User: The target is a peptidase A2 domain-containing protein from Bacteroidota, possibly just one domain of it: MAKIPVELIELEHHNYHLLVQGKFEDGEKGYWIIDTGASKTVFDKKLEQYYTLVEPASDEEYQSAGISEGMVETGVGELQAMAFGKLKIKAQKVALINLEHVNEIYRKYRDVRICGLLGSDLLKKYQCVIDYKYETISFSRPRK

The starting nanobody is: EVQLVESGGGLVQAGGSLRLSCVASGINISNSIMAWYRQPPGNERDWVATIFGSAIFYADSVKGRFTVSRDNAKNTLYLQMNSLEPEDTATYYCWDHDFDIWGQGTLVTVSS

Co-folded model of the target and the binder:
């Protein structure tokens, strides 16, 4: 189990964001928005040094999987392993979205760089506990 | 066939309310960065609000009066506009940042 501080940031009247800092293998740090309302974890498409692109499925795979023609999906990358406190999050697939617009907005409030959004997929996998009283998040090793 | 379609605009008296909808097809907006912009007559587009996950950001001019929400099951973004003023008159557009796709817009006219 790893327990680390979250930063509670008020962007406007009663609109609070929870940020947690993670550390990449090269020692650089990035801020993540904790979002239990998002189904997928998202990573900044511009930070190409920390992920590899996942090749899109072939046309044959799309058709046999029943994927509708004309559906456009965000890119997918395999994010390198990273650390939240003492706990190492294994390499995993994440949605890739350009976060330039979000970071331009955040810069008005704090001098931080948002690298991604921790969605419920990762939060559940690592059995996270979000504690508003002590302003911490805990990560535990995945079940089974 | 990616498409964003705004609706819900119309004529309203100052102090009134309107709710705009932006229905997406061909993309899943649940984790996208989505935004509302407005273009007053004869002026450039102005940023109104942005949503990323559950994080929402508002322009100073609309704080406390406008509320953004998203219904992921309906793949729809909403803008609830309250306490409308004549200065809110504009064509309102929704935008998906990652795909750089705009809707056609819906006209809101606020009369004094």

How does it sit?

Model: Both the structures and the binding outcomes here are predicted from modelled complexes, not measured. Numbering is sequential along each chain, with no antibody scheme.

The binder's CDR2 loop lies against hydrophobic target residues, including Val42, Val102 and Ile105, and hydrogen-bonds to the target's Asn15, Asp35 and His101. CDR1 and CDR3 meet the target around Val72 and Ile97. This design is our first template, and any variant that improves on the template replaces it.

User: What does binder Ala55 to Val do?

Model: Ala55, in CDR2, rests against target His17. The calculation strongly favors the substitution, which joins the template. Valine also reaches target Asp35, while binder Ser54 gains contact with target Gly37 and binder Tyr58 adds a backbone hydrogen bond to target Glu12. Binder Phe99 loses target Thr74. The extra methyl groups probably fill spare room and settle the loop.

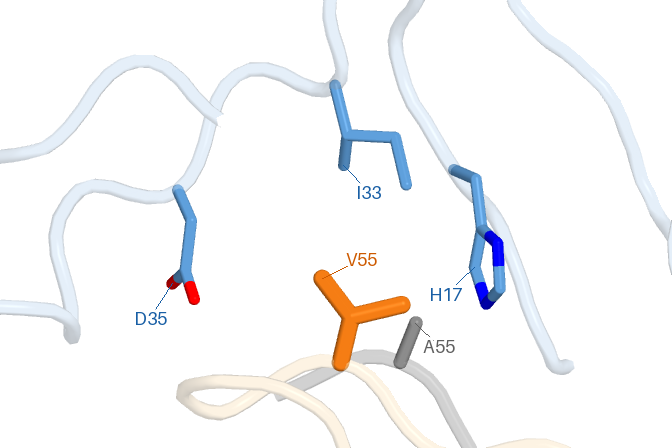
Ala55 to Val is shown with the old side chain gray, the new one orange, and target His17, Ile33 and Asp35 blue. These views use one predicted model apiece and draw its polar contacts as dashes; the description keeps to bonds found in a majority of the models.

User: And Tyr58 to Phe with Phe99 to Tyr?

Model: Tyr58 in CDR2 meets target Glu12, and Phe99 in CDR3 touches target Val72. Computed binding is about the same, so the template stays. Phe58 keeps the same contacts, suggesting the hydroxyl adds little, and Tyr99 shifts to target Glu73.

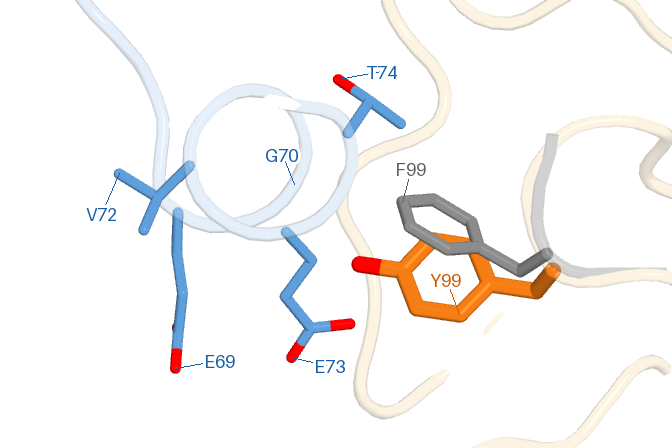
Phe99 to Tyr is shown near target Val72, Glu73 and Thr74.

User: What about Phe52 to Leu?

Model: Phe52, in CDR2, nestles among target Ile33, Val42, Leu99, Val102 and Leu117. The modelled interface deteriorates sharply. Of those, leucine retains only Val102 and Leu117, so it is probably too small to fill this hydrophobic pocket.

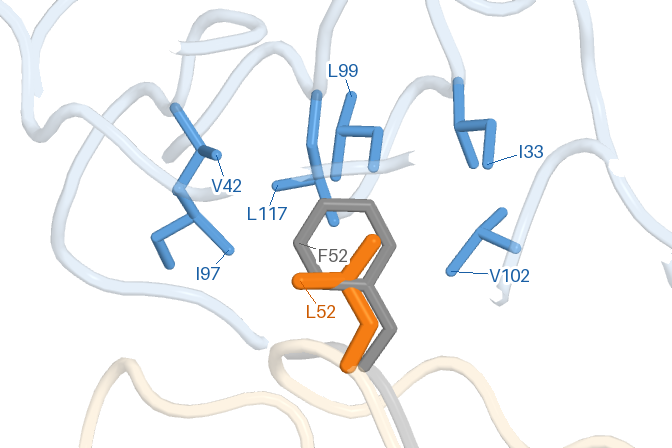
Phe52 to Leu is shown among target Ile33, Val42, Leu99, Val102 and Leu117.

User: Gly53 to Tyr with Val55 to Asp?

Model: In CDR2, Gly53 grazes target Asp35, Ala38 and Leu117, while Val55 lies against target His17 and Asp35. The pair is strongly disfavored by the calculation, and no reliable binding arrangement emerges. Tyrosine may crowd the site, or aspartate may repel target Asp35; this round cannot separate them.

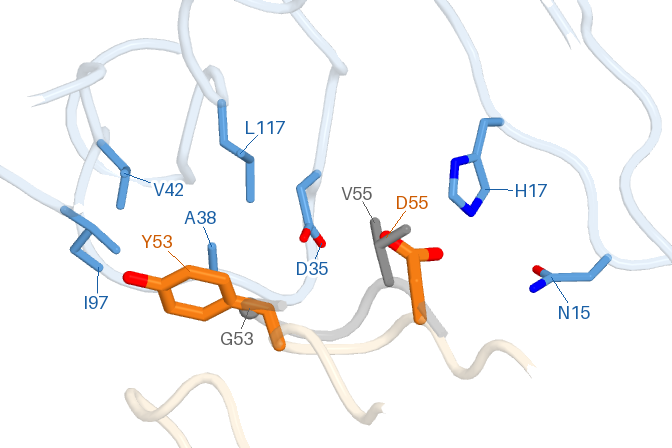
Gly53 to Tyr and Val55 to Asp appear with target His17, Asp35 and Ala38.

User: How about Ile56 to His with Asp98 to Trp?

Model: Ile56 in CDR2 makes a backbone hydrogen bond to target Asn15, and Asp98 in CDR3 touches target Ile97. Computed binding holds level, and neither is kept. His56 adds a backbone bond to target His17 and Trp98 leans on target Glu73 and Thr74, but binder Gly26 loses its bond to target Val72. Gains and losses may cancel.

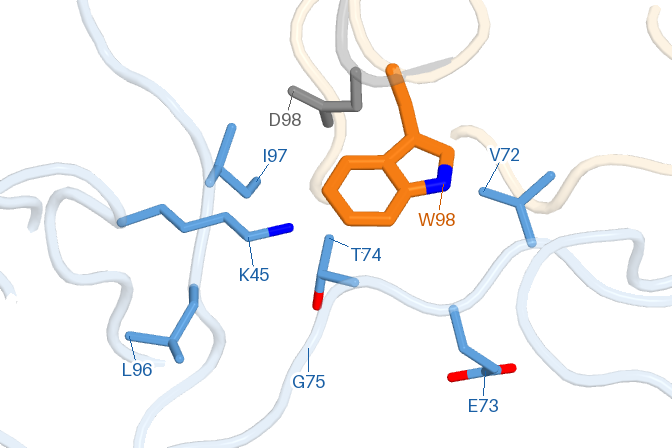
Asp98 to Trp is shown with target Glu73, Thr74 and Ile97.

User: The binder's Ile33 to Leu?

Model: This CDR1 residue contacts target Ile97 and Val102. The modelled interface is no better or worse, so isoleucine stays. Leucine keeps both contacts, and binder Asn31 gains a hydrogen bond to target Ser39. Either aliphatic shape seems to fit.

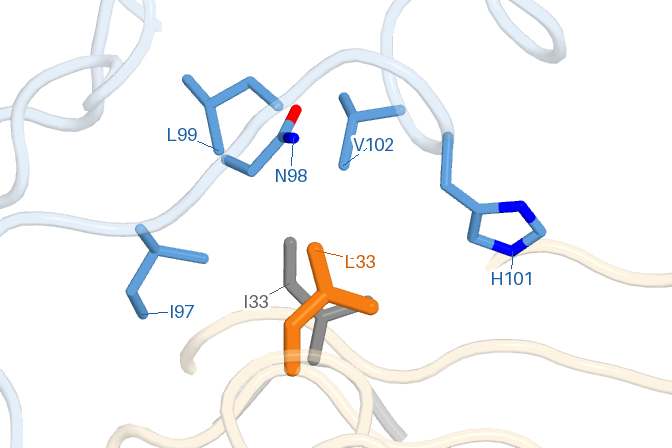
Binder Ile33 to Leu is shown beside target Ile97 and Val102.

User: Gly26 to Leu?

Model: Gly26, in CDR1, hydrogen-bonds backbone to backbone with target Val72. Computed binding scarcely moves, and the template stands. Leucine keeps that bond, presumably because it needs no particular side chain.

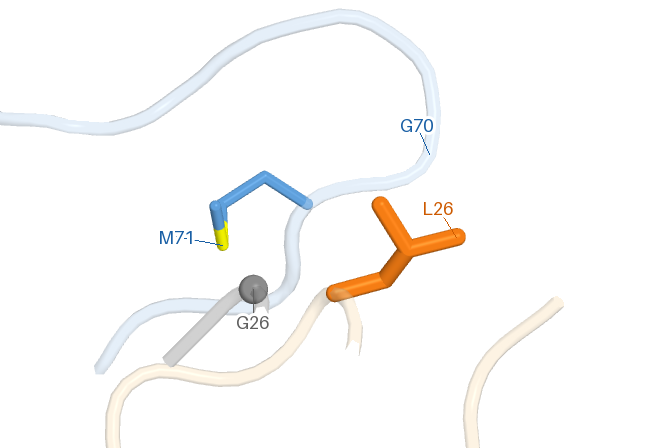
Gly26 to Leu is shown near target Gly70 and Met71.

User: What happens with Phe52 to Tyr and Ser54 to Val?

Model: Phe52 fills the hydrophobic pocket, and nearby Ser54 hydrogen-bonds to target Asp35 through both backbone and side chain. This variant is expected to be a much weaker binder, and its placement is uncertain. Burying tyrosine's hydroxyl, removing serine's, or both could be responsible.

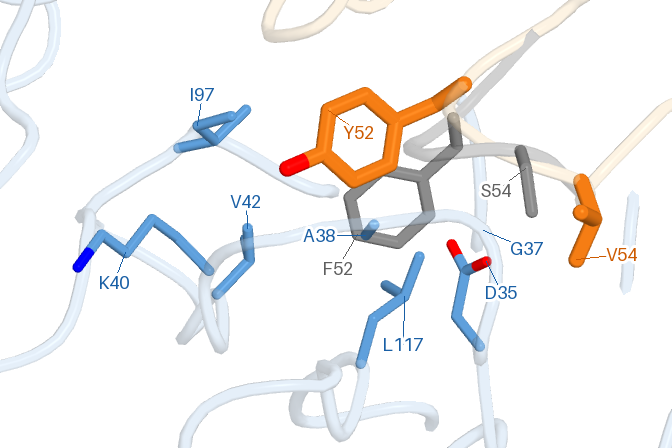
Phe52 to Tyr and Ser54 to Val appear with target Asp35, Gly37, Val42 and Leu117.

User: And Phe57 to Val?

Model: Phe57, in CDR2, spans target Leu11, His17, Ile105 and Tyr106. Computed binding goes down steeply. The nanobody docks differently, with Val57 against target His101, suggesting that the ring helps fix its orientation.

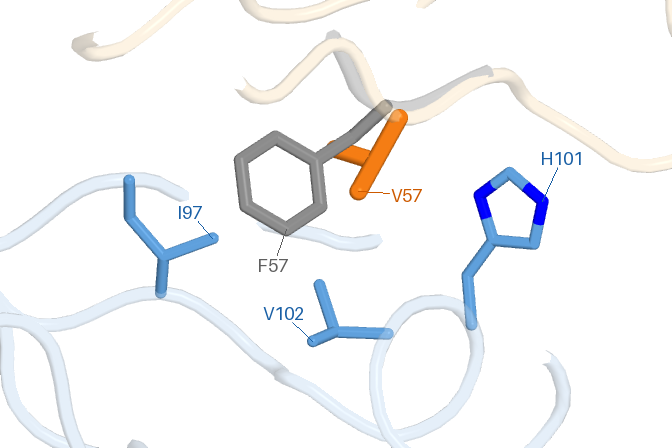
Phe57 to Val is shown near target Ile97, His101 and Val102, with the old binder laid onto the new pose.

User: Binder Ile33 to Asp with Phe99 to Tyr?

Model: Ile33 covers target Ile97 and Val102, and Phe99 touches target Val72. The calculation heavily disfavors the pair and finds no dependable placement. Tyr99 is tolerated in an earlier pairing, so a charge against hydrophobic residues is the likelier cause.

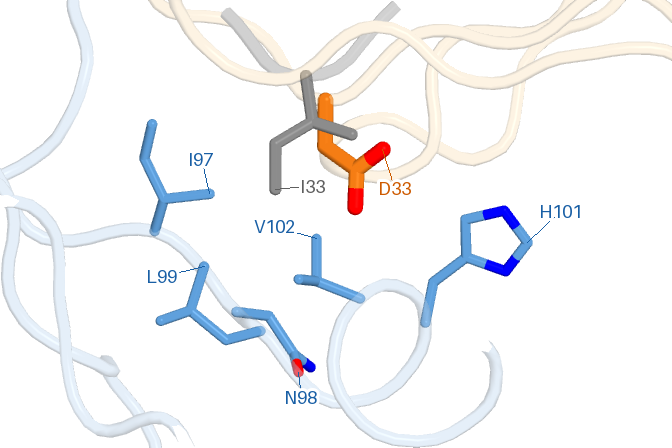
Binder Ile33 to Asp is shown beside target Ile97, Leu99 and Val102.

User: Phe57 to Met with Phe99 to Leu?

Model: Phe57 bridges target Leu11, His17, Ile105 and Tyr106, while Phe99 meets target Val72. The modelled interface deteriorates greatly. Methionine holds only target Ile105 and Tyr106, leucine just brushes target Glu73, and binder Gly26 loses its backbone bond. As with valine, losing the ring at 57 probably matters, though both substitutions may contribute.

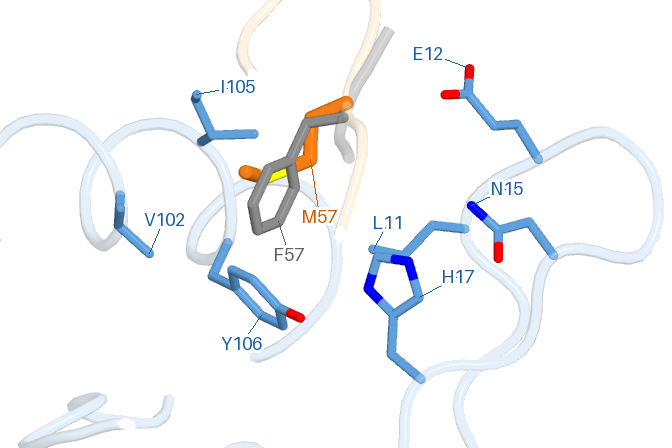
Phe57 to Met is shown among target Leu11, His17, Ile105 and Tyr106.

User: What does Gly26 to Tyr do?

Model: Gly26 pairs with the backbone of target Val72. Computed binding is essentially unchanged, and glycine stays. Like leucine, tyrosine preserves the bond without adding a contact.

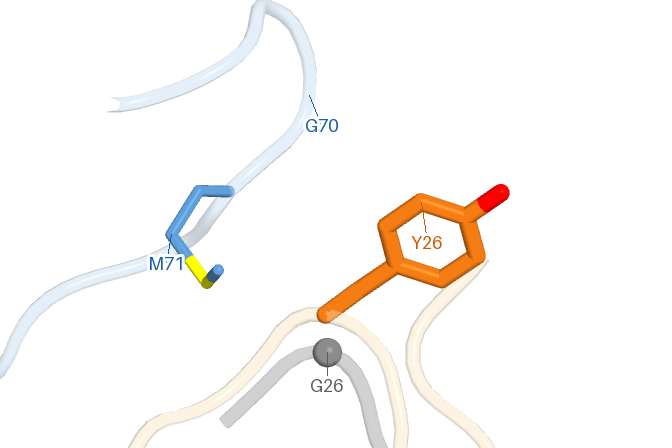
Gly26 to Tyr is shown near target Gly70 and Met71.

User: Ser32 to Phe with Asp98 to Glu?

Model: Ser32, in CDR1, has no consistent partner, and Asp98 touches target Ile97. Computed binding goes up, and both enter the template. Phe32 lies against target Glu73 and Thr74. Glu98 forms a salt bridge with target Lys45 and a hydrogen bond to the backbone of target Asn98, and binder Asn31 bonds to target Glu73. The ring's added surface and the acid's longer reach could each help, but neither is tested alone.

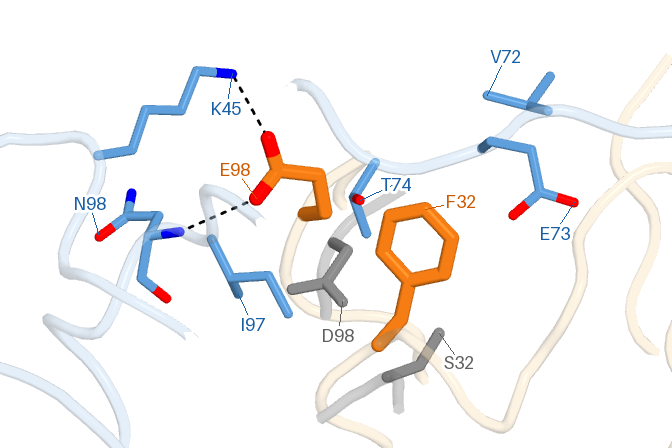
Ser32 to Phe and Asp98 to Glu appear with target Lys45, Glu73, Thr74 and Asn98.

User: How about Gly26 to Lys with Phe99 to Ile?

Model: Both old residues contact target Val72. The calculation has no real preference, so the template stays. Lys26 keeps the backbone bond, while Ile99 makes no lasting contact, suggesting that the ring at 99 is dispensable here.

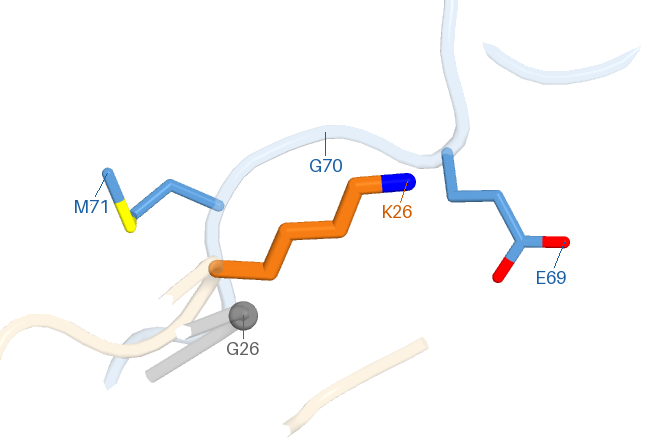
Gly26 to Lys is shown near target Glu69, Gly70 and Met71.

User: Tyr58 to Asn with His97 to Asn?

Model: Tyr58 touches target Glu12 and makes a backbone bond to it; His97, in CDR3, rests on target Asn98 and His101. The modelled interface improves, and both are carried forward. Asn58 adds a side-chain hydrogen bond to target Glu12, Asn97 bonds to the backbone of target Asn98, and binder Asn28 engages target Glu73. Small amides plausibly suit these polar partners, though the credit cannot be divided.

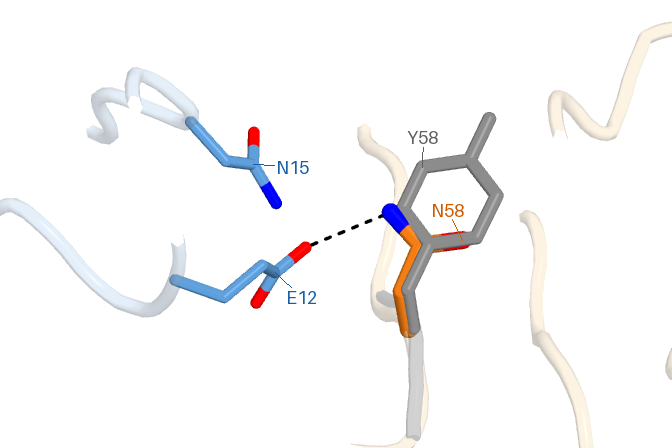
Tyr58 to Asn is shown with target Glu12 and Asn15.

User: Binder Ile33 to Tyr with Ser54 to Ile?

Model: Ile33 sits on target Ile97 and Val102, while Ser54 bonds to target Asp35 and touches target Gly37. Computed binding drops sharply, with no trustworthy arrangement of the complex. Tyrosine may be too bulky, and isoleucine lacks serine's hydroxyl; either could explain it.

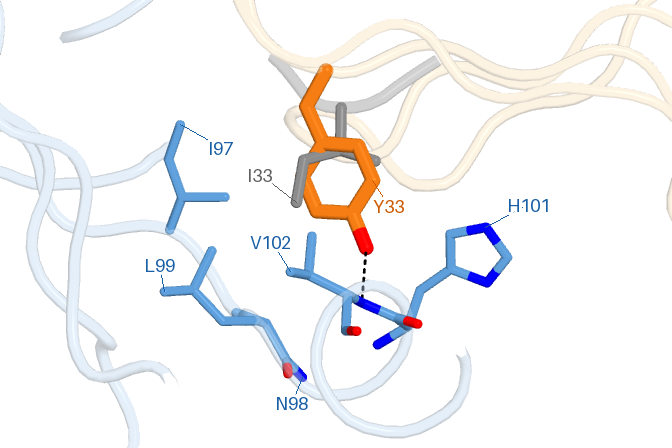
Binder Ile33 to Tyr is shown beside target Ile97, His101 and Val102.

User: And Phe52 to Trp?

Model: Phe52 occupies the pocket lined by target Ile33, Val42, Leu99, Val102 and Leu117. The variant is expected to bind about equally well, so phenylalanine stays. Tryptophan keeps those contacts and adds target Gly116, but binder Asn28 loses target Val72 and Glu73. The pocket apparently accepts a larger ring without net benefit.

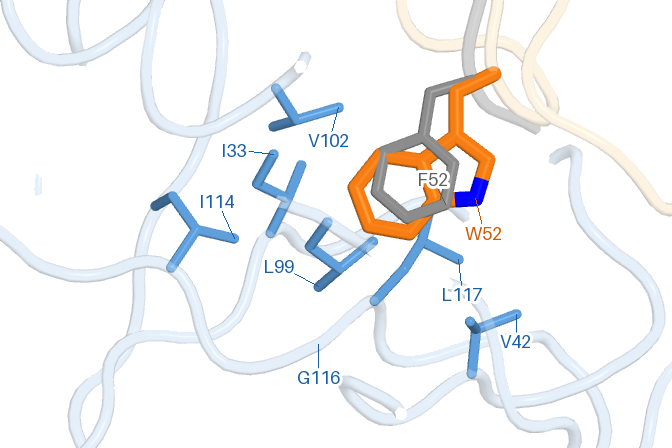
Phe52 to Trp is shown among target Val42, Val102, Gly116 and Leu117.

User: Which design comes out best, and what does this target want?

Model: The best combines Ser32 to Phe, Ala55 to Val, Tyr58 to Asn, His97 to Asn and Asp98 to Glu. Its interface is confidently modelled, and it is expected to be a much stronger binder than the starting design.

Its sequence is: EVQLVESGGGLVQAGGSLRLSCVASGINISNFIMAWYRQPPGNERDWVATIFGSVIFNADSVKGRFTVSRDNAKNTLYLQMNSLEPEDTATYYCWDNEFDIWGQGTLVTVSS

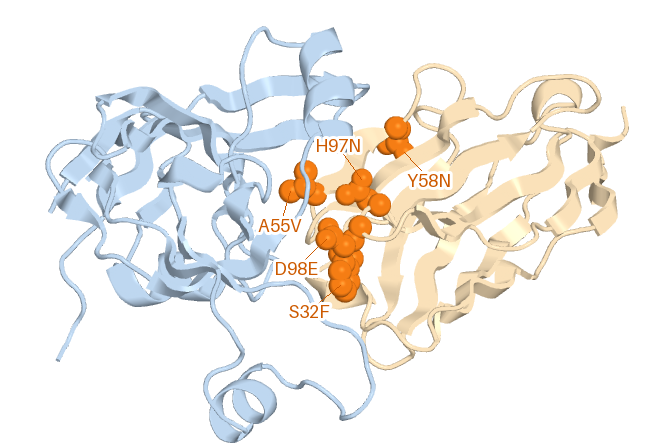
The final complex shows the target in pale blue, the binder in pale orange, and side chains that differ from the start as orange spheres.

The predictions favor an interface built around the binder's CDR2: a large hydrophobic ring, Phe or Trp, at 52, Phe at 57, and Val at 55. They also appear to favor Ser54 facing target Asp35, and Ile or Leu at binder position 33, although the losses at those sites come only from paired substitutions.

Around this core, they favor Phe32 together with Glu98, which reaches target Lys45, and Asn58 together with Asn97, which hydrogen-bond to target Glu12 and Asn98 respectively. Binder position 26 contributes through its backbone and accepts varied side chains, and position 99 seems fairly permissive.

The calculation argues most clearly against smaller, nonaromatic residues at binder positions 52 and 57. Less certainly, it disfavors an acid or a bulky ring at 33, bulk at 53, a hydrophobic replacement at 54, and an acid at 55 beside target Asp35.